# Minibinder replacements against a DUF2187 protein

The target was a DUF2187 domain-containing protein from Lactobacillaceae.

Target sequence: MDKENLNIGDIVTGKVNEDLESAFTGTVEKVYENSALVTITDFDAVDKANVSELNNKIVVNLKQLKAAKTK

Starting binder: DEPEEELRDILNILIHIYKKRKKKAAEKGGDDDSEKKIKAKVIKRFSRLYKRAFGKPPSIEEVLAALAIVVAAVNN

All structures and binding changes described here were predicted computationally, not observed in experiments.

## Helix 1 and its neighbours

In trial 1, the binder replacement Glu5→Asp left predicted binding about as likely as before. Glu5 had formed a salt bridge with target Lys30, whereas the shorter aspartate only grazed target Tyr32. That bridge seemed dispensable here, and the starting design remained the incumbent.

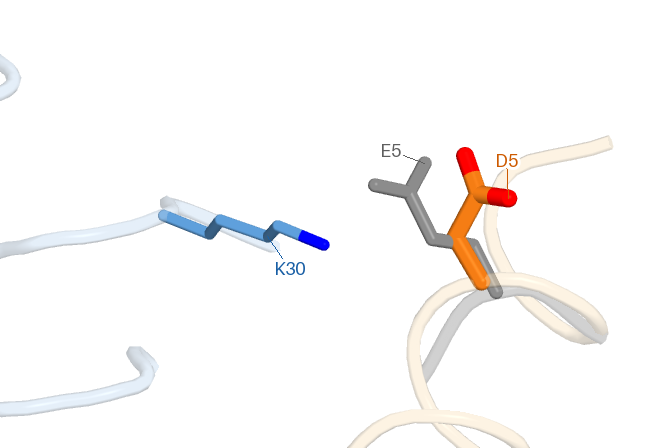
Glu5→Asp near target Lys30, with the old side chain gray, the new one orange and target residues blue. These views use one predicted model apiece and draw its polar contacts as dashes; the description keeps to bonds found in a majority of the models.

Trial 2, Asp9→Glu, made binding far less likely, by the model. Asp9 had bridged to target Lys30, hydrogen-bonded to target Tyr32 and rested against target Leu37. No reliable complex emerged to explain the loss, but conserving the charge was not enough in this background.

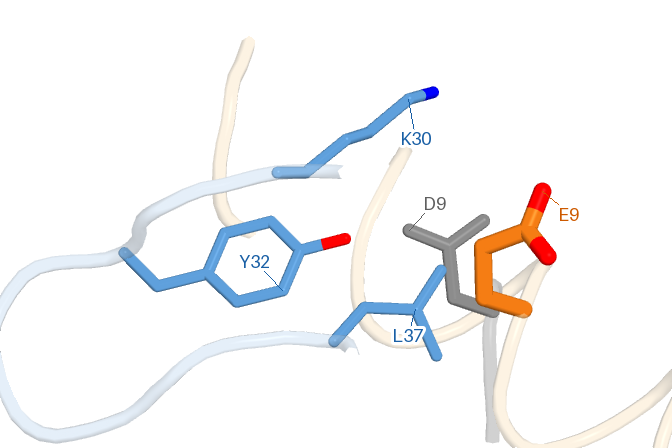
Asp9→Glu with target Lys30, Tyr32 and Leu37.

Trial 3 combined Ile13→Thr, Lys20→Arg and Ala53→Lys, and the predicted likelihood of binding fell sharply. The binder could not be placed with confidence. Threonine may have weakened the nonpolar contact of Ile13 with target Leu54 and Lys57, though no replacement was isolated.

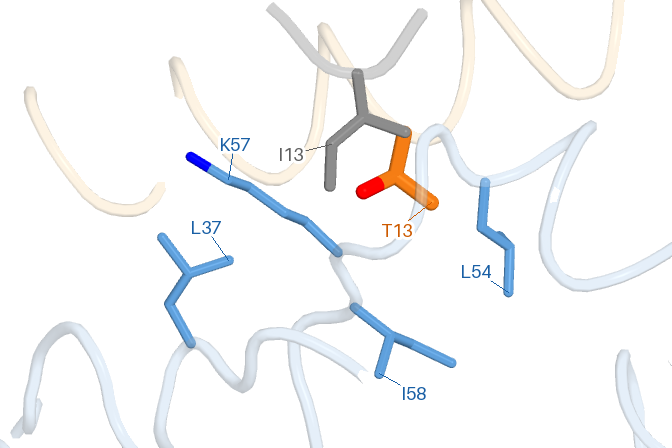
Ile13→Thr with target Leu37, Leu54, Lys57 and Ile58.

With Glu6→Gln in trial 4, the modelled chance of binding hardly moved, and the incumbent stayed. Glutamine kept both the packing against target Tyr32 and the hydrogen bond to target Ser35, suggesting that reach and hydrogen bonding mattered more than charge.

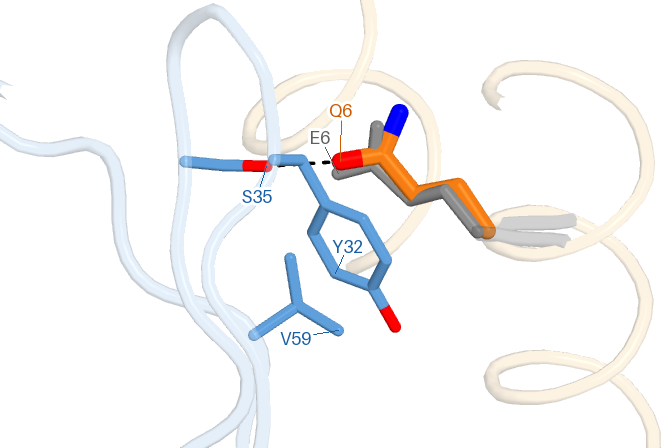
Glu6→Gln with target Tyr32, Ser35 and Val59.

## Around target Glu53

Trial 5 paired Arg21→Val with Lys41→Arg, giving a design more likely to bind, by the model. Val21 traded a salt bridge with target Glu53 for simple packing, while Arg41 formed a bridge to that glutamate, which Lys41 had scarcely reached. Arginine's longer reach plausibly let helix 2 take over the pairing. Both replacements entered the incumbent, their separate contributions unknown.

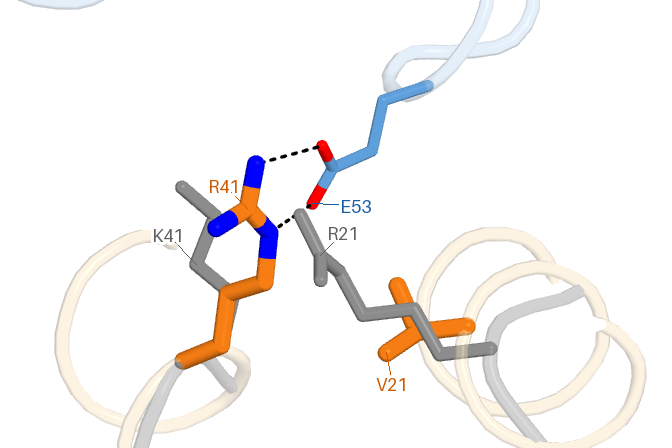
Arg21→Val and Lys41→Arg with target Glu53.

## The target's strands and acidic loop

Trial 6 introduced Glu5→Asp, Glu6→Ala and Ala53→Met, and predicted binding became less likely. Asp5 lost the bridge to target Lys30, and Ala6 could not hydrogen-bond to target Ser35. Met53 added packing against target Tyr32 and Val59, but binder Arg48 and Arg52 each lost some elsewhere.

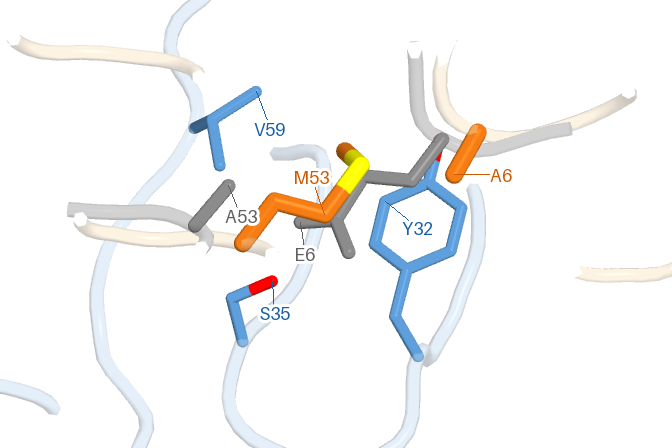
Ala53→Met and Glu6→Ala with target Tyr32, Ser35 and Val59.

Glu6→Asp, Asp9→Ser and Arg48→Glu made trial 7 far less likely to bind, by the model. No dependable structure resulted. Possible causes included removing the charge facing target Lys30 and placing an acid beside target Glu18 and Asp19, the former partners of Arg48.

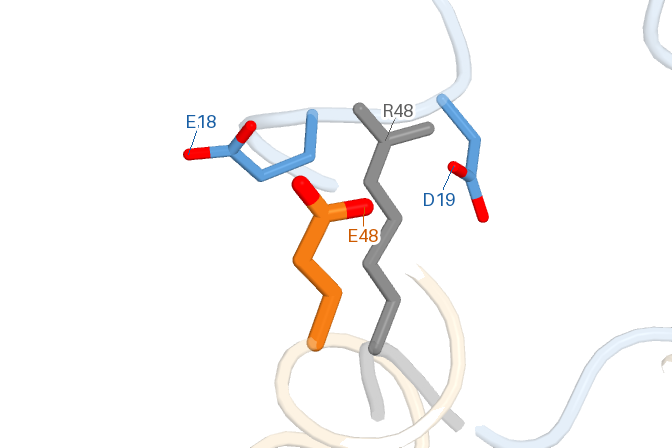
Arg48→Glu with target Glu18 and Asp19.

Trial 8 tested Ala53→Met alone, which lowered the predicted likelihood of binding. Alanine had only brushed the target, whereas methionine pressed against target Tyr32 and Val59. Meanwhile, binder Glu6, Asp9 and Ile13 lost contacts with target Ser35, Leu37 and Lys57, respectively. Added bulk on helix 2 apparently disturbed the seating of helix 1.

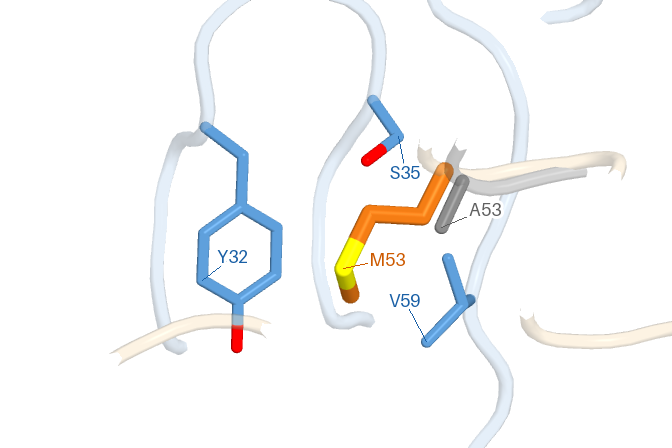
Ala53→Met with target Tyr32, Ser35 and Val59.

Trial 9 carried Glu6→Ser, Ile17→His and Arg48→Thr, and the model judged it less likely to bind. Ser6 lost the hydrogen bond to target Ser35, His17 the packing against target Leu54, and Thr48 the bridges to target Glu18 and Asp19. Which loss mattered was unresolved.

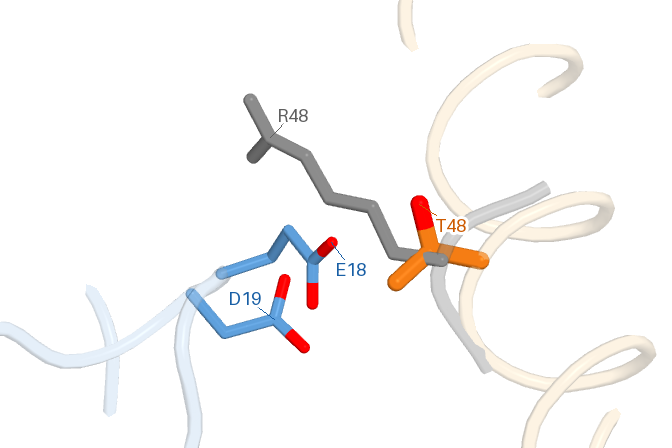
Arg48→Thr with target Glu18 and Asp19.

## Beside target Leu54

In trial 10, Glu6→Asp with Ile13→Pro made modelled binding much less likely. No trustworthy complex was obtained. Proline lacks the backbone hydrogen that a helix needs, so it may have distorted helix 1, although the shortened Asp6 could also have contributed.

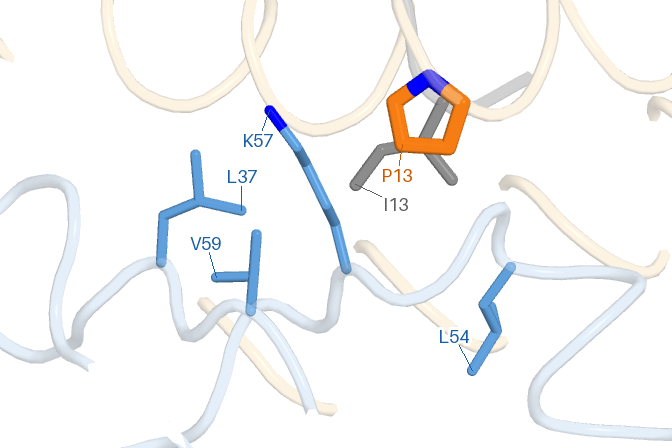
Ile13→Pro with target Leu37, Leu54, Lys57 and Val59.

Trial 11, His16→Ser, was predicted to be about as likely to bind as the incumbent and was not kept. Packing against target Asn55 gave way to a backbone hydrogen bond with the same residue, perhaps an even exchange.

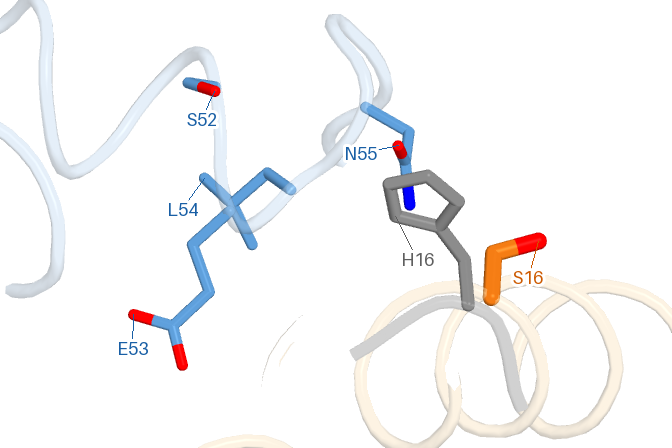
His16→Ser with target Ser52, Glu53, Leu54 and Asn55.

Trial 12 joined Arg45→Trp to Ala53→Ile, leaving binding far less likely in the model. Arg45 had bridged target Asp19 and Glu53 and hydrogen-bonded to target Asn50. Tryptophan offered only packing, probably a poor substitute between acids. Ile53 reached target Val59, while helix 1 lost some of the same contacts as with methionine, so either replacement could have hurt.

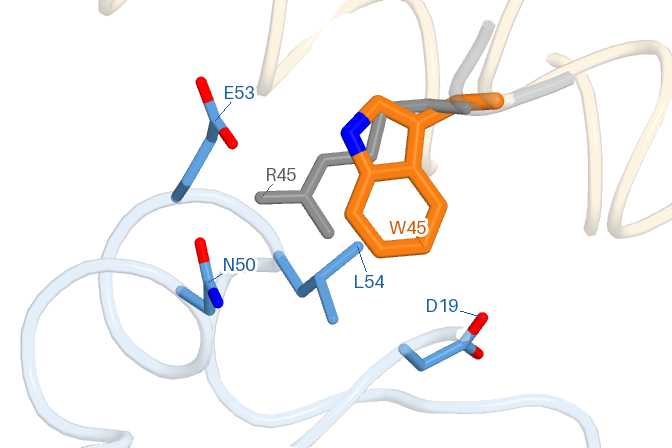
Arg45→Trp with target Asp19, Asn50, Glu53 and Leu54.

## The charges along helix 1

After Glu2→Ala, Glu5→Ala and Asp9→Asn in trial 13, the computed chance of binding dropped steeply. The binder's position became uncertain. All three acids had paired with target lysines, Glu2 with Lys3 and the others with Lys30, so lost electrostatic attraction was a plausible cause.

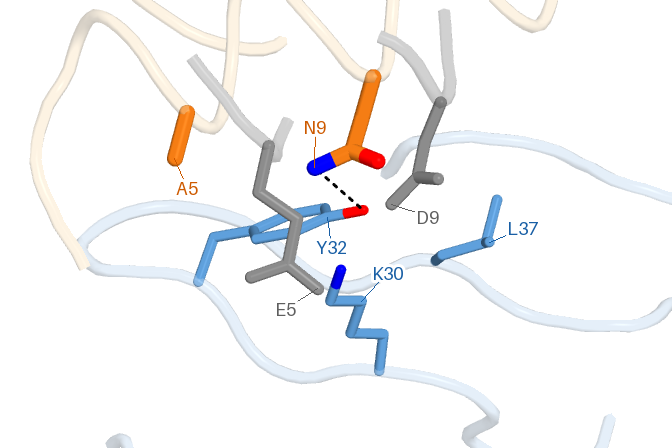
Asp9→Asn and Glu5→Ala with target Lys30, Tyr32 and Leu37.

Trial 14, Lys20→Met with Arg41→Glu, was less likely to bind, by the model. Met20 gave up the hydrogen bond to target Ser52, and Glu41 lost contact with target Glu53, which probably repelled it. Binder Arg45 also lost its polar links to target Asp19 and Asn50.

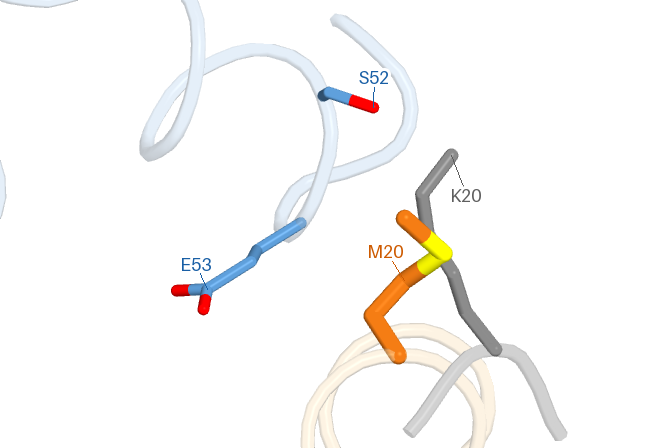
Lys20→Met with target Ser52 and Glu53.

Trial 15 brought together Glu5→Asp, Asp9→Glu and Ile17→Val, and predicted binding became more likely. Asp5 and Glu9 both bridged to target Lys30, and the hydrogen bond to target Tyr32 passed from binder position 9 to 5. Val17 preserved packing against target Glu53 and Leu54, while binder His16 gained a hydrogen bond to the backbone of target Ser52.

On the starting design, Asp5 alone had been neutral and Glu9 alone very damaging. Their opposite length changes may have compensated for each other, though Val17 or the trial 5 replacements could also have accounted for the difference. All three new replacements joined the incumbent.

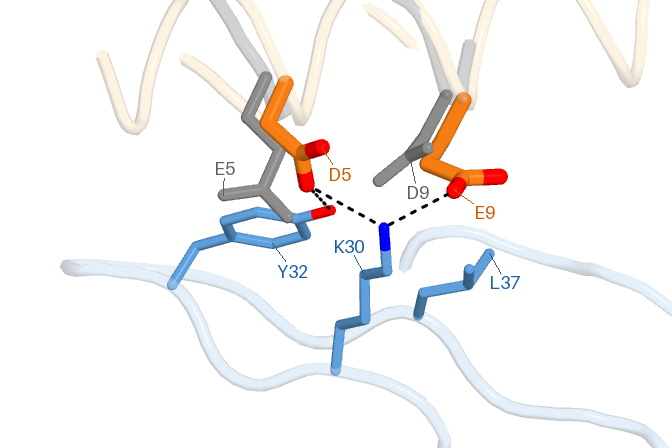
Asp9→Glu and Glu5→Asp with target Lys30, Tyr32 and Leu37.

## The face of helix 2

In trial 16, Arg48→Gly raised the modelled likelihood of binding and was carried forward. Glycine surrendered the salt bridges to target Glu18 and Asp19. However, binder Arg52 gained a bridge to target Glu18, binder Arg45 hydrogen-bonded to the backbone of target Asp19, and binder Leu49 met target Ile58. Removing a long side chain may have let its neighbours engage more effectively.

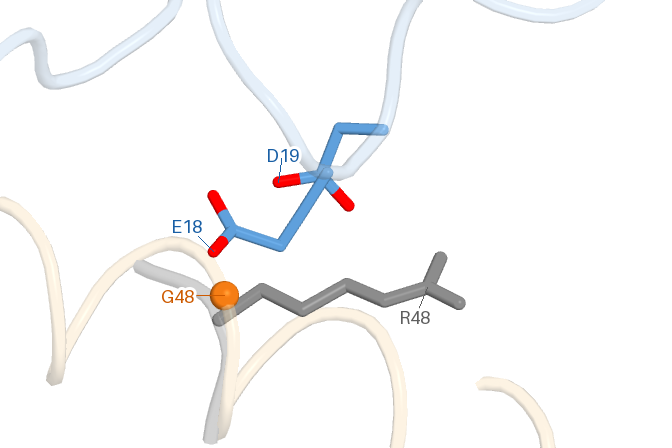
Arg48→Gly with target Glu18 and Asp19.

Trial 17 applied Lys20→Val, Val21→Glu and Arg45→Lys, and the model found binding far less likely. With no reliable complex, the reasons were conjectural. Valine's side chain could not hydrogen-bond to target Ser52, glutamate brought like charge near target Glu53, and lysine probably could not sustain arginine's branched network.

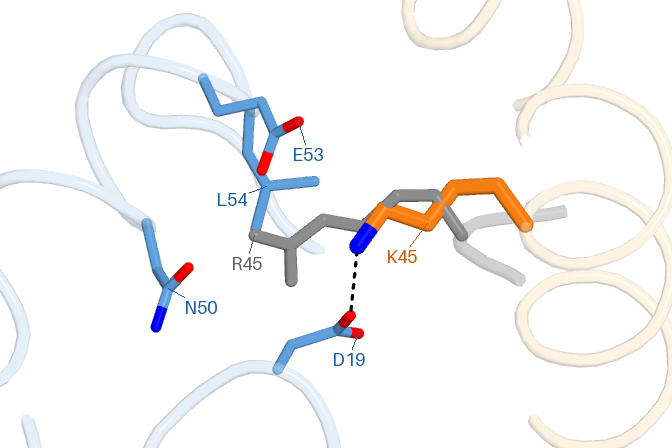
Arg45→Lys with target Asp19, Asn50, Glu53 and Leu54.

His16→Ser and Ala53→Met, in trial 18, greatly reduced the predicted chance of binding. Ser16 lost the histidine's hydrogen bond to target Ser52, a bond not yet present in trial 11. Met53 lay against target Tyr32, Ser35 and Val59, while binder Asp5 lost its hold on target Lys30 and Tyr32, again suggesting that bulk here unsettled helix 1.

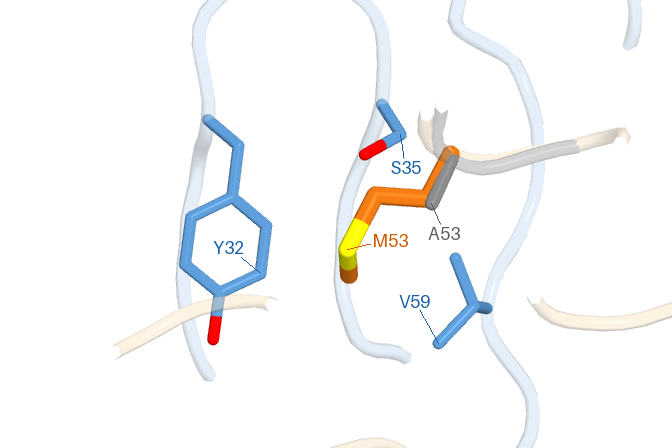
Ala53→Met with target Tyr32, Ser35 and Val59.

## The whole interface

The best design came from trial 16 and carried Glu5→Asp, Asp9→Glu, Ile17→Val, Arg21→Val, Lys41→Arg and Arg48→Gly. By the model, it was far more likely to bind than the start, and its interface was confidently predicted.

Final binder: DEPEDELREILNILIHVYKKVKKKAAEKGGDDDSEKKIKARVIKRFSGLYKRAFGKPPSIEEVLAALAIVVAAVNN

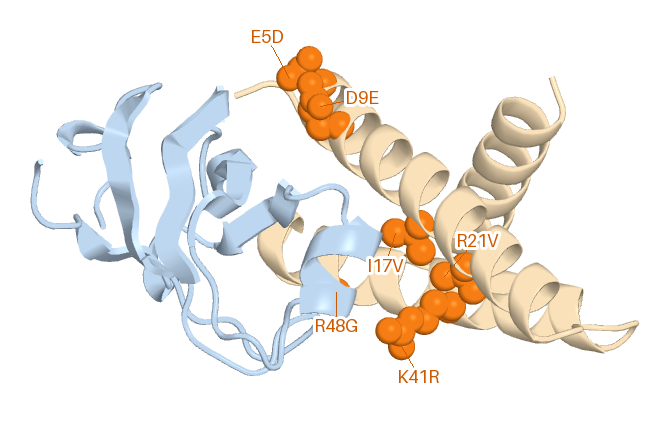
The final complex, with the target pale blue, the binder pale orange and side chains that differ from the start as orange spheres.

On binder helix 1, the predictions favored acids at positions 5 and 9 facing target Lys30, with Asp5 and Glu9 doing best alongside Val17. Position 6 accepted glutamate or glutamine, either of which reached target Ser35. Nonpolar Ile13, Val17 and Val21 covered the target stretch from Glu53 to Lys57, while binder His16 and Lys20 hydrogen-bonded to target Ser52.

On helix 2, they favored arginines at 41, 45 and 52 against target Glu53, Asp19 and Glu18, with binder Leu49 against target Ile58 and Val59. Many of these preferences rested on contacts or combined replacements, but single replacements supported keeping two binder positions small: glycine over arginine at 48 and alanine over methionine at 53.

The predictions disfavored designs with bulk at binder position 53, proline within helix 1, neutralized acids opposite target Lys30, new acids facing the target's own, or a substitute for Arg45. Lengthening Asp9 was favored only in company with other replacements.